Student: What surface does this nanobody cover on its target, cytokinin riboside 5'-monophosphate phosphoribohydrolase from Legionellaceae?

The target sequence is MKTVCVYLGAQFGNDNEYSDAAILLGKKIAADGFTLVYGGSSLGMMGLLANTVKEYGGRVVGIITNHLIAQEKPLKIIDELHIVDSMQQRKAMMQKISDMFVVMPGGLGTLEEAIETWNAIKIGELIKPIGFLNIKGYFDGLFSFVNSCEHAGFLSNKVTNIPISRANVQLLWNEMLDNYKVANATFVSEL

The starting nanobody is QVQLQESGGGLVQAGGSLRLSCAASGRTDSILAMGWFRQAPGKEREFVAAIKFSDDKTKYVDSVKGRFTISRDNSKNTVYLEMNSLKPEDTAVYYCGAIALDTDPYGTYRFKQYWGQGTQVTVSS

Predicted structure:
Amino acid sequence: MKTVCVYLGAQFGNDNEYSDAAILLGKKIAADGFTLVYGGSSLGMMGLLANTVKEYGGRVVGIITNHLIAQEKPLKIIDELHIVDSMQQRKAMMQKISDMFVVMPGGLGTLEEAIETWNAIKIGELIKPIGFLNIKGYFDGLFSFVNSCEHAGFLSNKVTNIPISRANVQLLWNEMLDNYKVANATFVSEL
Amino acid sequence: QVQLQESGGGLVQAGGSLRLSCAASGRTDSILAMGWFRQAPGKEREFVAAIKFSDDKTKYVDSVKGRFTISRDNSKNTVYLEMNSLKPEDTAVYYCGAIALDTDPYGTYRFKQYWGQGTQVTVSS
Repeated sequence: MKTVCVYLGAQFGNDNEYSDAAILLGKKIAADGFTLVYGGSSLGMMGLLANTVKEYGGRVVGIITNHLIAQEKPLKIIDELHIVDSMQQRKAMMQKISDMFVVMPGGLGTLEEAIETWNAIKIGELIKPIGFLNIKGYFDGLFSFVNSCEHAGFLSNKVTNIPISRANVQLLWNEMLDNYKVANATFVSEL
Repeated sequence: QVQLQESGGGLVQAGGSLRLSCAASGRTDSILAMGWFRQAPGKEREFVAAIKFSDDKTKYVDSVKGRFTISRDNSKNTVYLEMNSLKPEDTAVYYCGAIALDTDPYGTYRFKQYWGQGTQVTVSS
């Protein structure tokens, strides 16, 4: 079973480009036979993505904390829902069960998830690709700051260049698939 | 780039032992995991064993568990496959493989897969 974890916001944002991208990404996930792994929320971009994947015949796995269930109300259409006791357990399970990670625009929770996953790849704990859907340059400020960490000598060029970053959904998805296939080579998938 | 060279193959009687080695050269600091695959005549290449460099976590195909051990030396440039209690069905060409985080032609860092040329292991009954 091939899986993609999507980190994204529980809001819609201020531009329909974000929603349009979530719909197109959801179509590609379903069309290529990936299972969506996500935070389980019915809200905003999260709900839109999950509904799109299901509408196009894909499978959806949600991971949510007990604390957030009442607030975010998991979608009924989720094929498999995991309820965990903490945000740390939620992030750990999302990393463990997913083969690759796509980051869409979102808030602080999205950034926390993205940076933790990026760092796990940096230290070799995860041999799985991460990509940023950089719609309208949404993540330019983040990348600029990470580059300044590199310039200041706290990160290497290798680390800062781990993520794939594209504004176009199709370009991002195709590059993610290419890197996923190499990372998911037979012996690595068993680790 | 990463270059892999296998050694240690040969002819052995059933119940015997062999030790395969895979020496890595080039950008060896980019290697994240290494492993062994095998291919018997007329069959698909099959996963045998792997080791992850960050924590030395290992994995084995069920048919070799308890008989084969993958390890690496302190230099981190060589991976070994200790094969004990060998059976005729272990007869195959054994390939060393590596996954590295390495540059593509445009200078960006991506996962890359490298393979050795293979070494023959023949187990006679």

Tutor: It covers the target's loop from Gly124 to Pro129, the stretch from Lys158 to Ile164, and the last helix and tail, from Glu175 to Leu191. Numbering runs sequentially along each chain, without an antibody scheme. All structures and binding changes here are a computational model's predictions, not observations. Each trial modifies the reference, meaning the best design so far.

Student: What happens in the first trial, with p.Ser30Thr, p.Lys52Gln, p.Ile99Phe and p.Tyr109Arg?

Tutor: The variant is a much poorer predicted binder, with no reliable placement on the target. In the reference, CDR2's Lys52 hydrogen-bonds to the target's Glu125 backbone, while CDR3's Ile99 touches Phe187 and Tyr109 lies against Lys158. Arginine might repel that lysine, but no swap can be singled out.

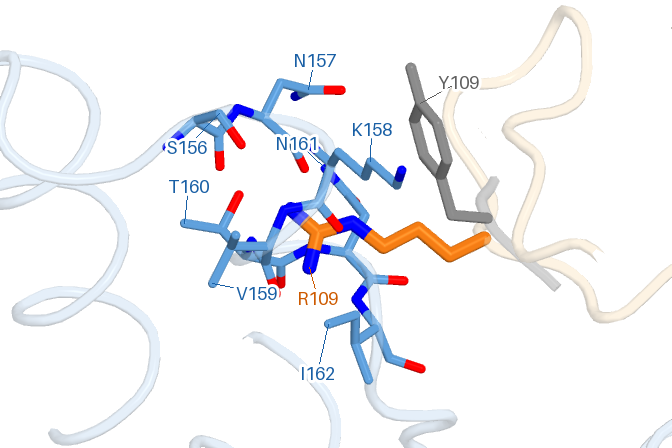
The p.Tyr109Arg swap, overlaid on the earlier pose near Lys158 and Asn161, with the old side chain gray, the new orange and target residues blue. The close-ups each come from a single predicted structure, whose polar contacts are dashed; only those that persist from model to model count as bonds in the text.

Student: What about p.Ser54Glu with p.Ile99Val?

Tutor: They are predicted to be tolerated, leaving the reference unchanged. In CDR2, Glu54 gives up serine's hydrogen bond to the target's Gly124 but touches Glu125. The smaller Val99 exchanges Val182, Phe187 and Val188 for Thr186.

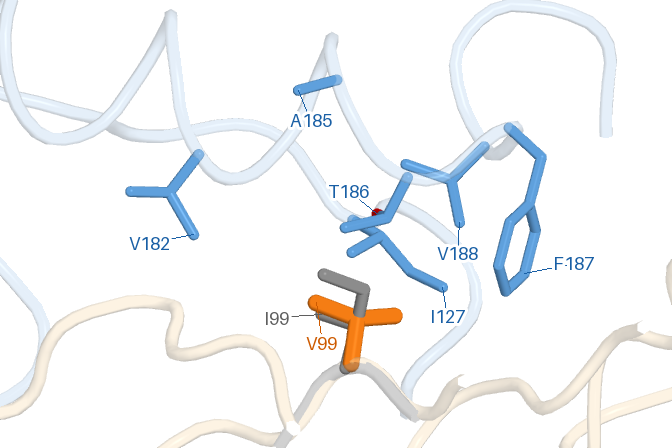
The p.Ile99Val swap near target Val182, Thr186 and Phe187.

Student: And p.Asp29Thr, p.Lys52Gly, p.Leu101Phe and p.Phe111Val?

Tutor: The modelled interface deteriorates severely, and no trustworthy pose emerges. CDR3's Phe111 normally nestles among the target's Ile127, Pro129, Val182 and Ala183. Valine may be too small there, though Lys52's side chain is also gone and Leu101's contact with target Ile162 must accommodate a ring.

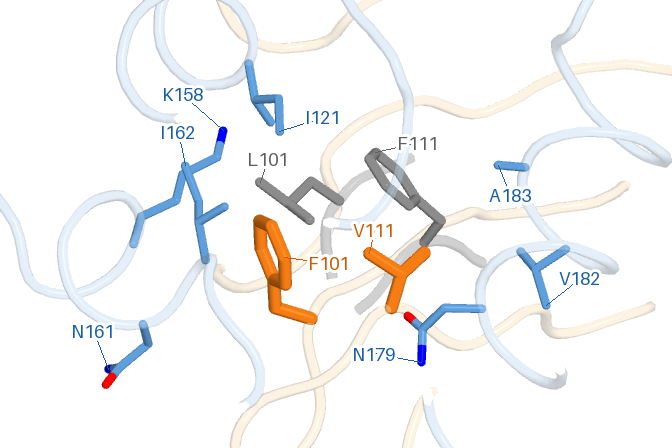
The p.Phe111Val and p.Leu101Phe swaps near target Ile162, Val182 and Ala183.

Student: How do p.Gly97Arg and p.Gly107Ser fare?

Tutor: This is a far better predicted binder and becomes the reference. Both lie in CDR3: Arg97 rests against the target's Phe187, which glycine only grazed, while Ser107 has no lasting contact. The binder's Asp29 and Asp102 gain backbone hydrogen bonds with Lys158 and Asn161, and its Arg110 no longer sits near the like-charged Arg166. Replacing flexible glycines may reshape the loop, though the credit cannot be divided.

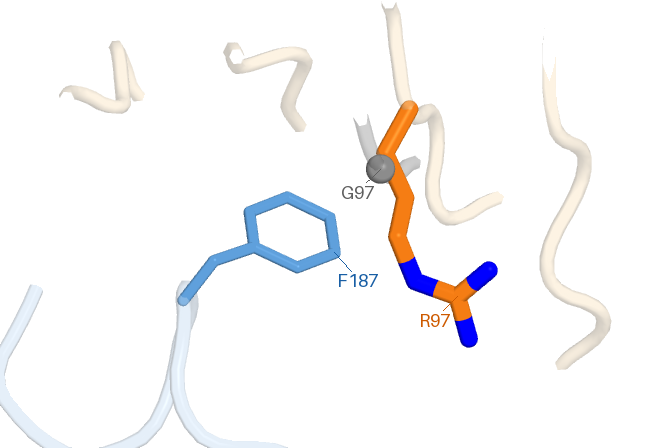
The p.Gly97Arg swap beside target Phe187.

Student: What comes of p.Ser30Asp and p.Asp56Gly?

Tutor: Predicted binding stays about level, so neither is kept. CDR1's Asp30 turns a glancing contact with the target's Lys158 into a salt bridge, and position 56 remains off the interface. The binder's Leu101 loses Ile162, perhaps offsetting the gain.

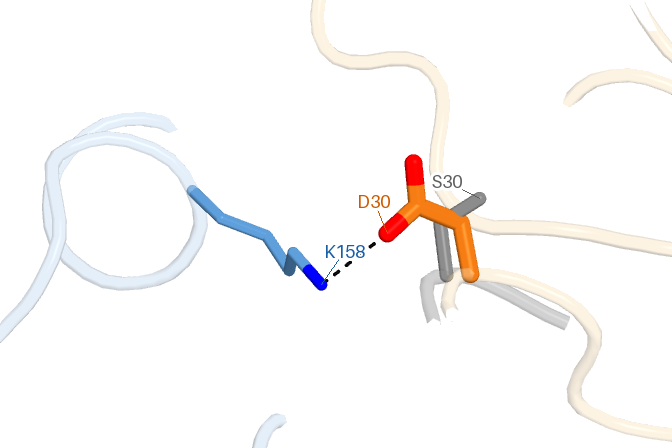
The p.Ser30Asp swap beside target Lys158.

Student: Suppose we take p.Lys52Leu and p.Phe111Ile?

Tutor: Together they are predicted to be very damaging. Leu52 still touches the target's Ile127 but lacks the amino group that bonded to the Glu125 and Leu191 backbones. Branched Ile111 retains the target loop but loses Ala183. Either change could matter.

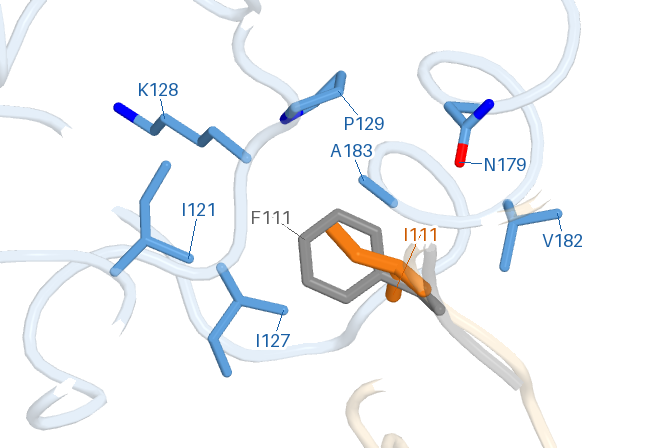
The p.Phe111Ile swap near target Ile127, Pro129 and Ala183.

Student: What of p.Ser54Tyr, p.Arg97Ile, p.Thr103Asp and p.Phe111Leu?

Tutor: The modelled interface holds roughly steady, and the reference stays. Tyr54 spreads over the target's Ile123 to Glu125, Ile97 moves from Phe187 to Thr186, and Asp103 only brushes Lys158. Leu111 keeps Ile127 and Lys128 while losing Pro129 and Ala183. In this combination, neither Arg97 nor an aromatic ring at 111 seems essential.

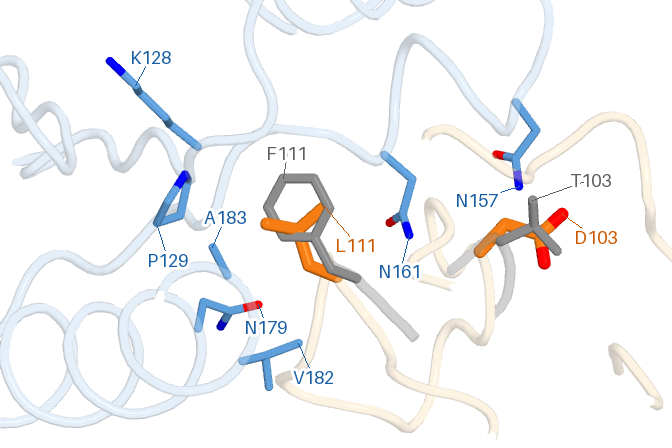
The p.Phe111Leu and p.Thr103Asp swaps near target Lys128, Pro129 and Asn157.

Student: And p.Ala50Leu, p.Ser54Thr, p.Pro105Ala and p.Thr108Gly?

Tutor: Those give a much poorer predicted binder. Thr54 preserves serine's bond to the target's Gly124, but Gly108 loses Glu175 and Leu50 loses Phe187, as do the binder's Arg97 and Ile99. Leucine may crowd that region, or the alanine and glycine may loosen CDR3.

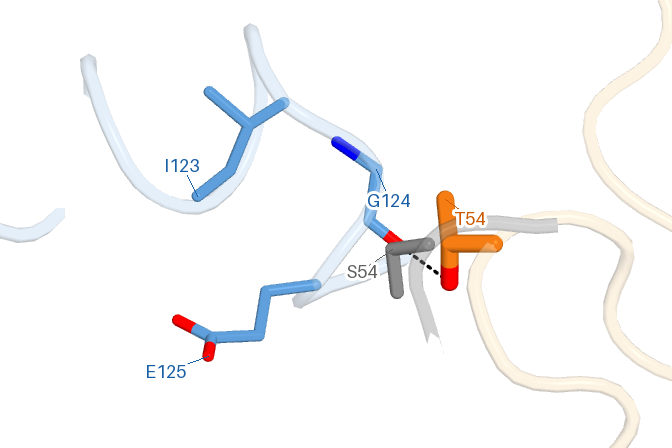
The p.Ser54Thr swap near target Ile123, Gly124 and Glu125.

Student: What follows from p.Lys52Trp, p.Lys59Leu, p.Arg110Tyr and p.Phe111Tyr?

Tutor: The modelled interface deteriorates so badly that no dependable pose is found. In the reference, the binder's Lys59 pairs with Glu190, and its Arg110 hydrogen-bonds to the Asn161 and Pro163 backbones. Removing these charges along with Lys52's, while adding bulky rings, plausibly disrupts several sites.

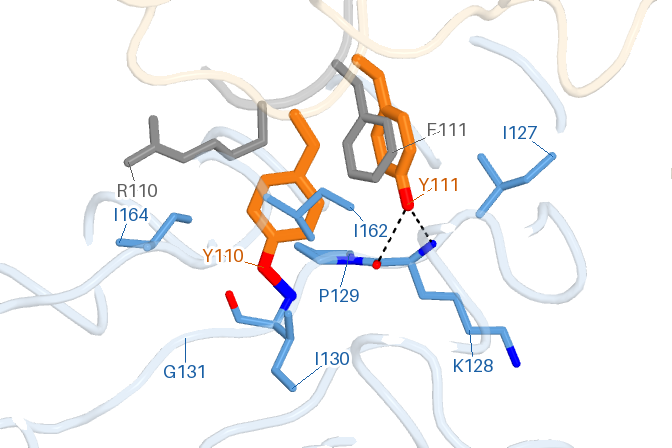
The p.Arg110Tyr and p.Phe111Tyr swaps near target Pro129, Ile162 and Ile164.

Student: How about p.Ser30Asp, p.Lys52Ala, p.Pro105Thr and p.Gln113Val?

Tutor: The set is predicted to be damaging. Asp30 again pairs with the target's Lys158, but Ala52 is too short to reach Glu125, Ile127 or Leu191. Val113 also lacks glutamine's hydrogen bond to Val182. Losing lysine's reach is a plausible cause, though it is not isolated.

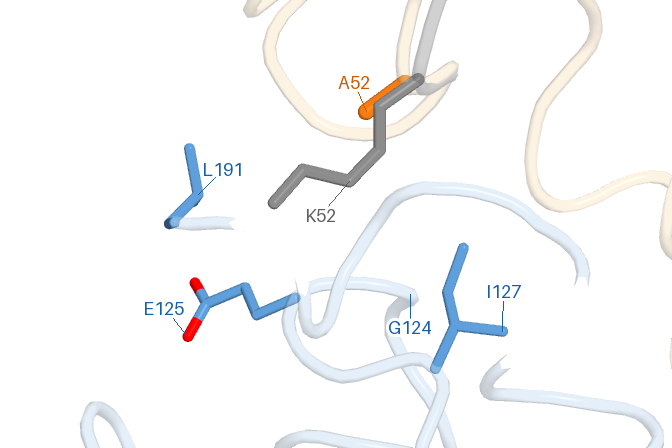
The p.Lys52Ala swap near target Glu125, Ile127 and Leu191.

Student: What do p.Arg97Glu, p.Ile99Arg, p.Leu101Thr and p.Thr103Asn do?

Tutor: Predicted binding is far poorer. Arg99 hydrogen-bonds to the target's Ala183 and Thr186 but abandons isoleucine's nonpolar contacts. Glu97 and Thr101 disengage, and the framework's Phe37 and Phe47 lose target Phe187. Polar groups seem a poor exchange for that hydrophobic cover.

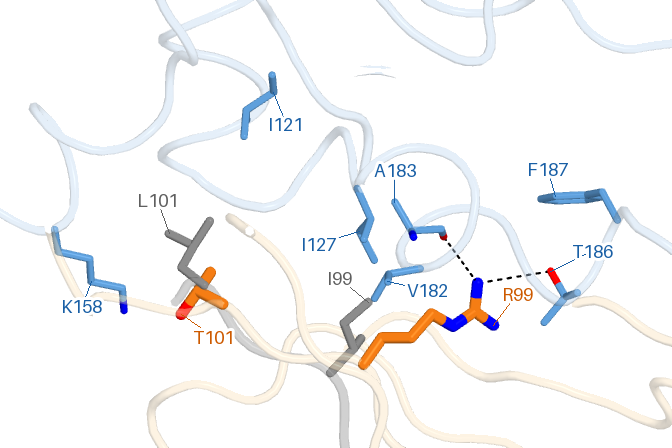
The p.Ile99Arg and p.Leu101Thr swaps near target Lys158, Ala183 and Thr186.

Student: Then p.Ser54Val, p.Asp102Asn, p.Tyr109Leu and p.Gln113Ile?

Tutor: These are predicted to be advantageous, and all enter the reference. Leu109 adds the target's Asn179 to tyrosine's contacts with Asp178 and Val182. Ile113 and Val54 trade hydrogen bonds for packing, against Val182 and against Gly124 and Glu125 respectively. Asn102 keeps the backbone bond to Asn161, and the binder's Arg97 shifts to Thr186. A snugger nonpolar fit around Val182 may contribute.

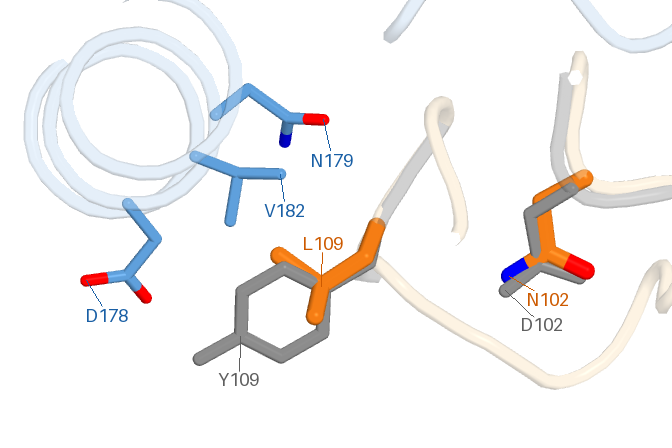
The p.Tyr109Leu and p.Asp102Asn swaps, with target Asp178, Asn179 and Val182.

Student: Where do p.Asp29Leu, p.Thr58Val, p.Leu101Pro and p.Pro105Ile lead?

Tutor: To a poorer predicted binder. Leu29 loses aspartate's salt bridge and backbone bond with the target's Lys158, and Pro101 loses Ile162. Proline may also distort the backbone, since neighboring Asn102 releases target Asn161. Positions 58 and 105 remain peripheral.

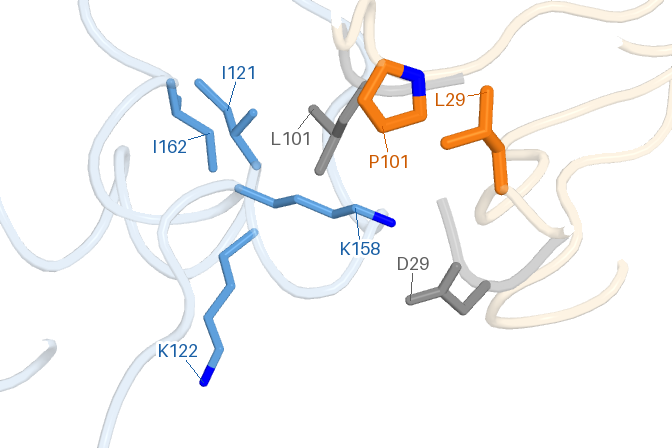
The p.Leu101Pro and p.Asp29Leu swaps near target Lys158 and Ile162.

Student: What about p.Thr58Gly, p.Leu101Tyr, p.Thr108Val and p.Leu109Thr?

Tutor: The modelled interface deteriorates sharply. Tyr101 keeps the target's Ile162 and adds Lys158, and Val108 preserves threonine's contacts. However, the shorter Thr109 merely skims Asn179 and Val182, and the binder's Asp29 loses its backbone bond to Lys158. The contacts only partly explain so large a drop.

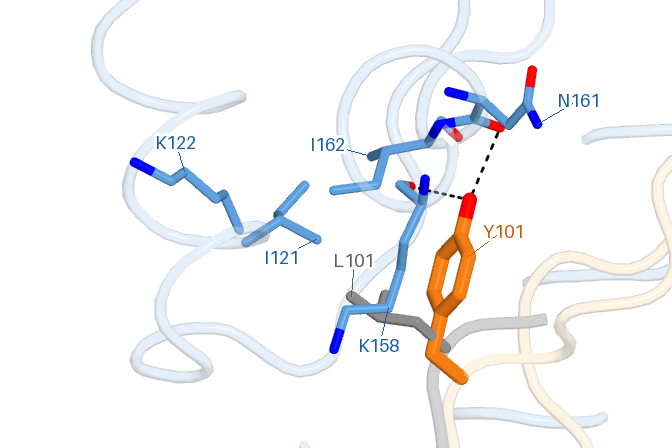
The p.Leu101Tyr swap near target Lys158, Asn161 and Ile162.

Student: And p.Lys52Glu with p.Val54Ser?

Tutor: That pair is predicted to be damaging. Ser54 regains its bond to the target's Gly124, but Glu52 touches only Phe187, and the binder's Lys59 loses its salt bridge with Glu190. Serine served in earlier references, so I suspect the charge reversal: glutamate cannot donate hydrogen bonds to backbone carbonyls as lysine does.

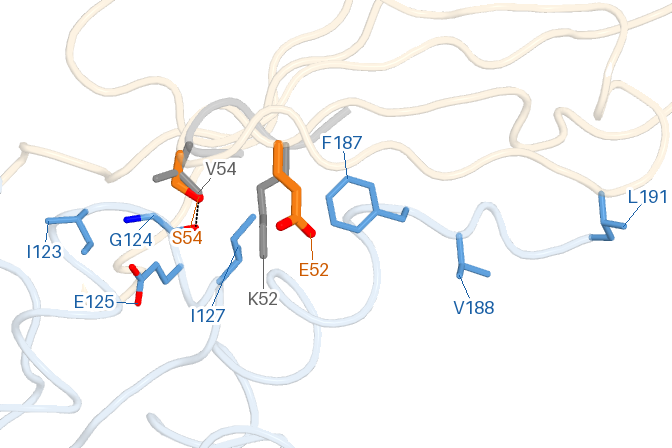
The p.Lys52Glu and p.Val54Ser swaps near target Gly124, Glu125 and Leu191.

Student: How do p.Leu32Pro, p.Asn102Tyr, p.Asp104Glu and p.Phe111His turn out?

Tutor: They are predicted to be severely damaging, leaving the pose uncertain. Polar histidine may suit the site between the target's Ile121, Ile127 and Pro129 less than phenylalanine does. Proline could equally bend CDR1, where Leu32 meets target Ile127.

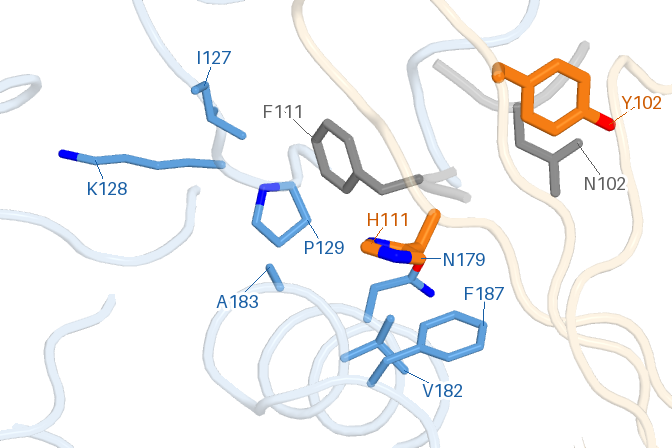
The p.Phe111His and p.Asn102Tyr swaps, with target Ile127, Pro129 and Ala183.

Student: What happens with p.Arg97Asn and p.Leu109Ile?

Tutor: Both together are predicted to be tolerated, without displacing the reference. Asn97 still hydrogen-bonds to the target's Thr186 and also touches Phe187. Ile109 loses Asn179 but keeps Asp178 and Val182, suggesting that a similar hydrophobic side chain suffices.

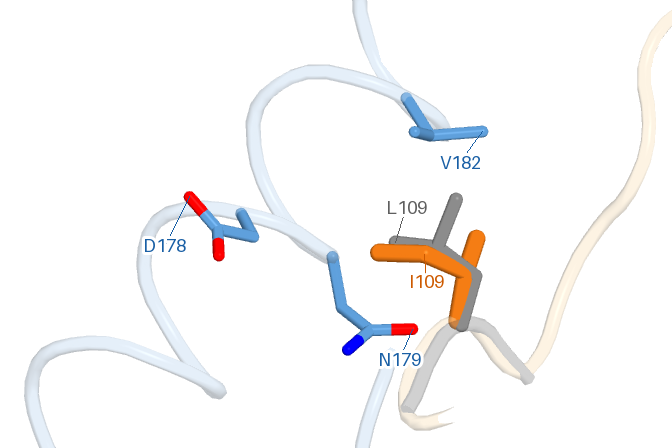
The p.Leu109Ile swap beside target Asp178, Asn179 and Val182.

Student: And p.Leu109Glu with p.Arg110Gly?

Tutor: The result is a far poorer predicted binder. Glu109 withdraws from the target's Val182 and Asp178, perhaps repelled by the latter. Gly110 keeps the backbone bond to Asn179 but loses arginine's hydrogen bonds along Asn161 to Pro163 and its contact with Ile164.

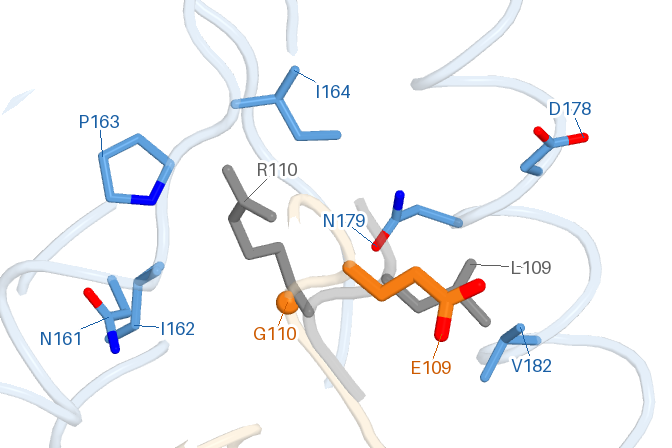
The p.Arg110Gly and p.Leu109Glu swaps near target Asn161 to Ile164, Asp178 and Val182.

Student: Which design comes out best overall?

Tutor: The one carrying p.Ser54Val, p.Gly97Arg, p.Asp102Asn, p.Gly107Ser, p.Tyr109Leu and p.Gln113Ile. It is a far better predicted binder than the start, with a confidently modelled interface.

Its sequence is QVQLQESGGGLVQAGGSLRLSCAASGRTDSILAMGWFRQAPGKEREFVAAIKFVDDKTKYVDSVKGRFTISRDNSKNTVYLEMNSLKPEDTAVYYCRAIALNTDPYSTLRFKIYWGQGTQVTVSS

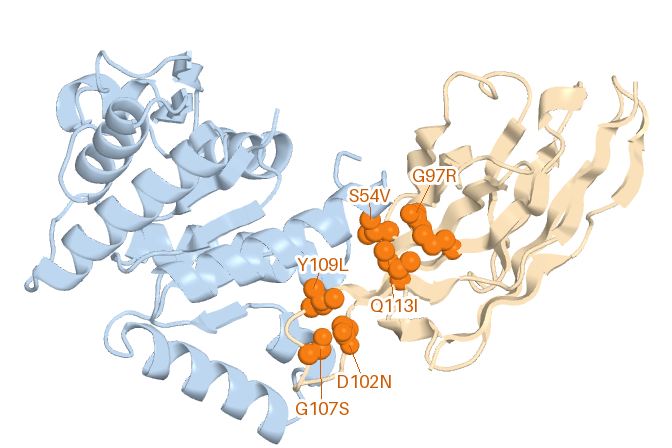
The whole final complex, with the target pale blue, the binder pale orange and side chains that differ from the start as orange spheres.

Student: So what does this target want from a binder?

Tutor: Since swaps come in groups, the preferences are inferences. The predictions favor long, positive side chains that reach the target's backbone: Lys52 toward Glu125 and Leu191, and Arg110 toward Asn161 to Pro163. Around them they favor hydrophobic cover, with Phe111 by the target's Ile127 and Pro129, Leu101 on Ile162, leucine or isoleucine at 109 and Ile113 on Val182, and framework Phe37 and Phe47 on Phe187. At the edges, the binder's Asp29 and Lys59 complement Lys158 and Glu190.

Binder positions 54 and 97 accept varied side chains, and leucine can serve at 111. The predictions argue against replacing Lys52, Leu101 or Arg110, against polar residues at 99, 109 or 111, and against new prolines in the contacting loops.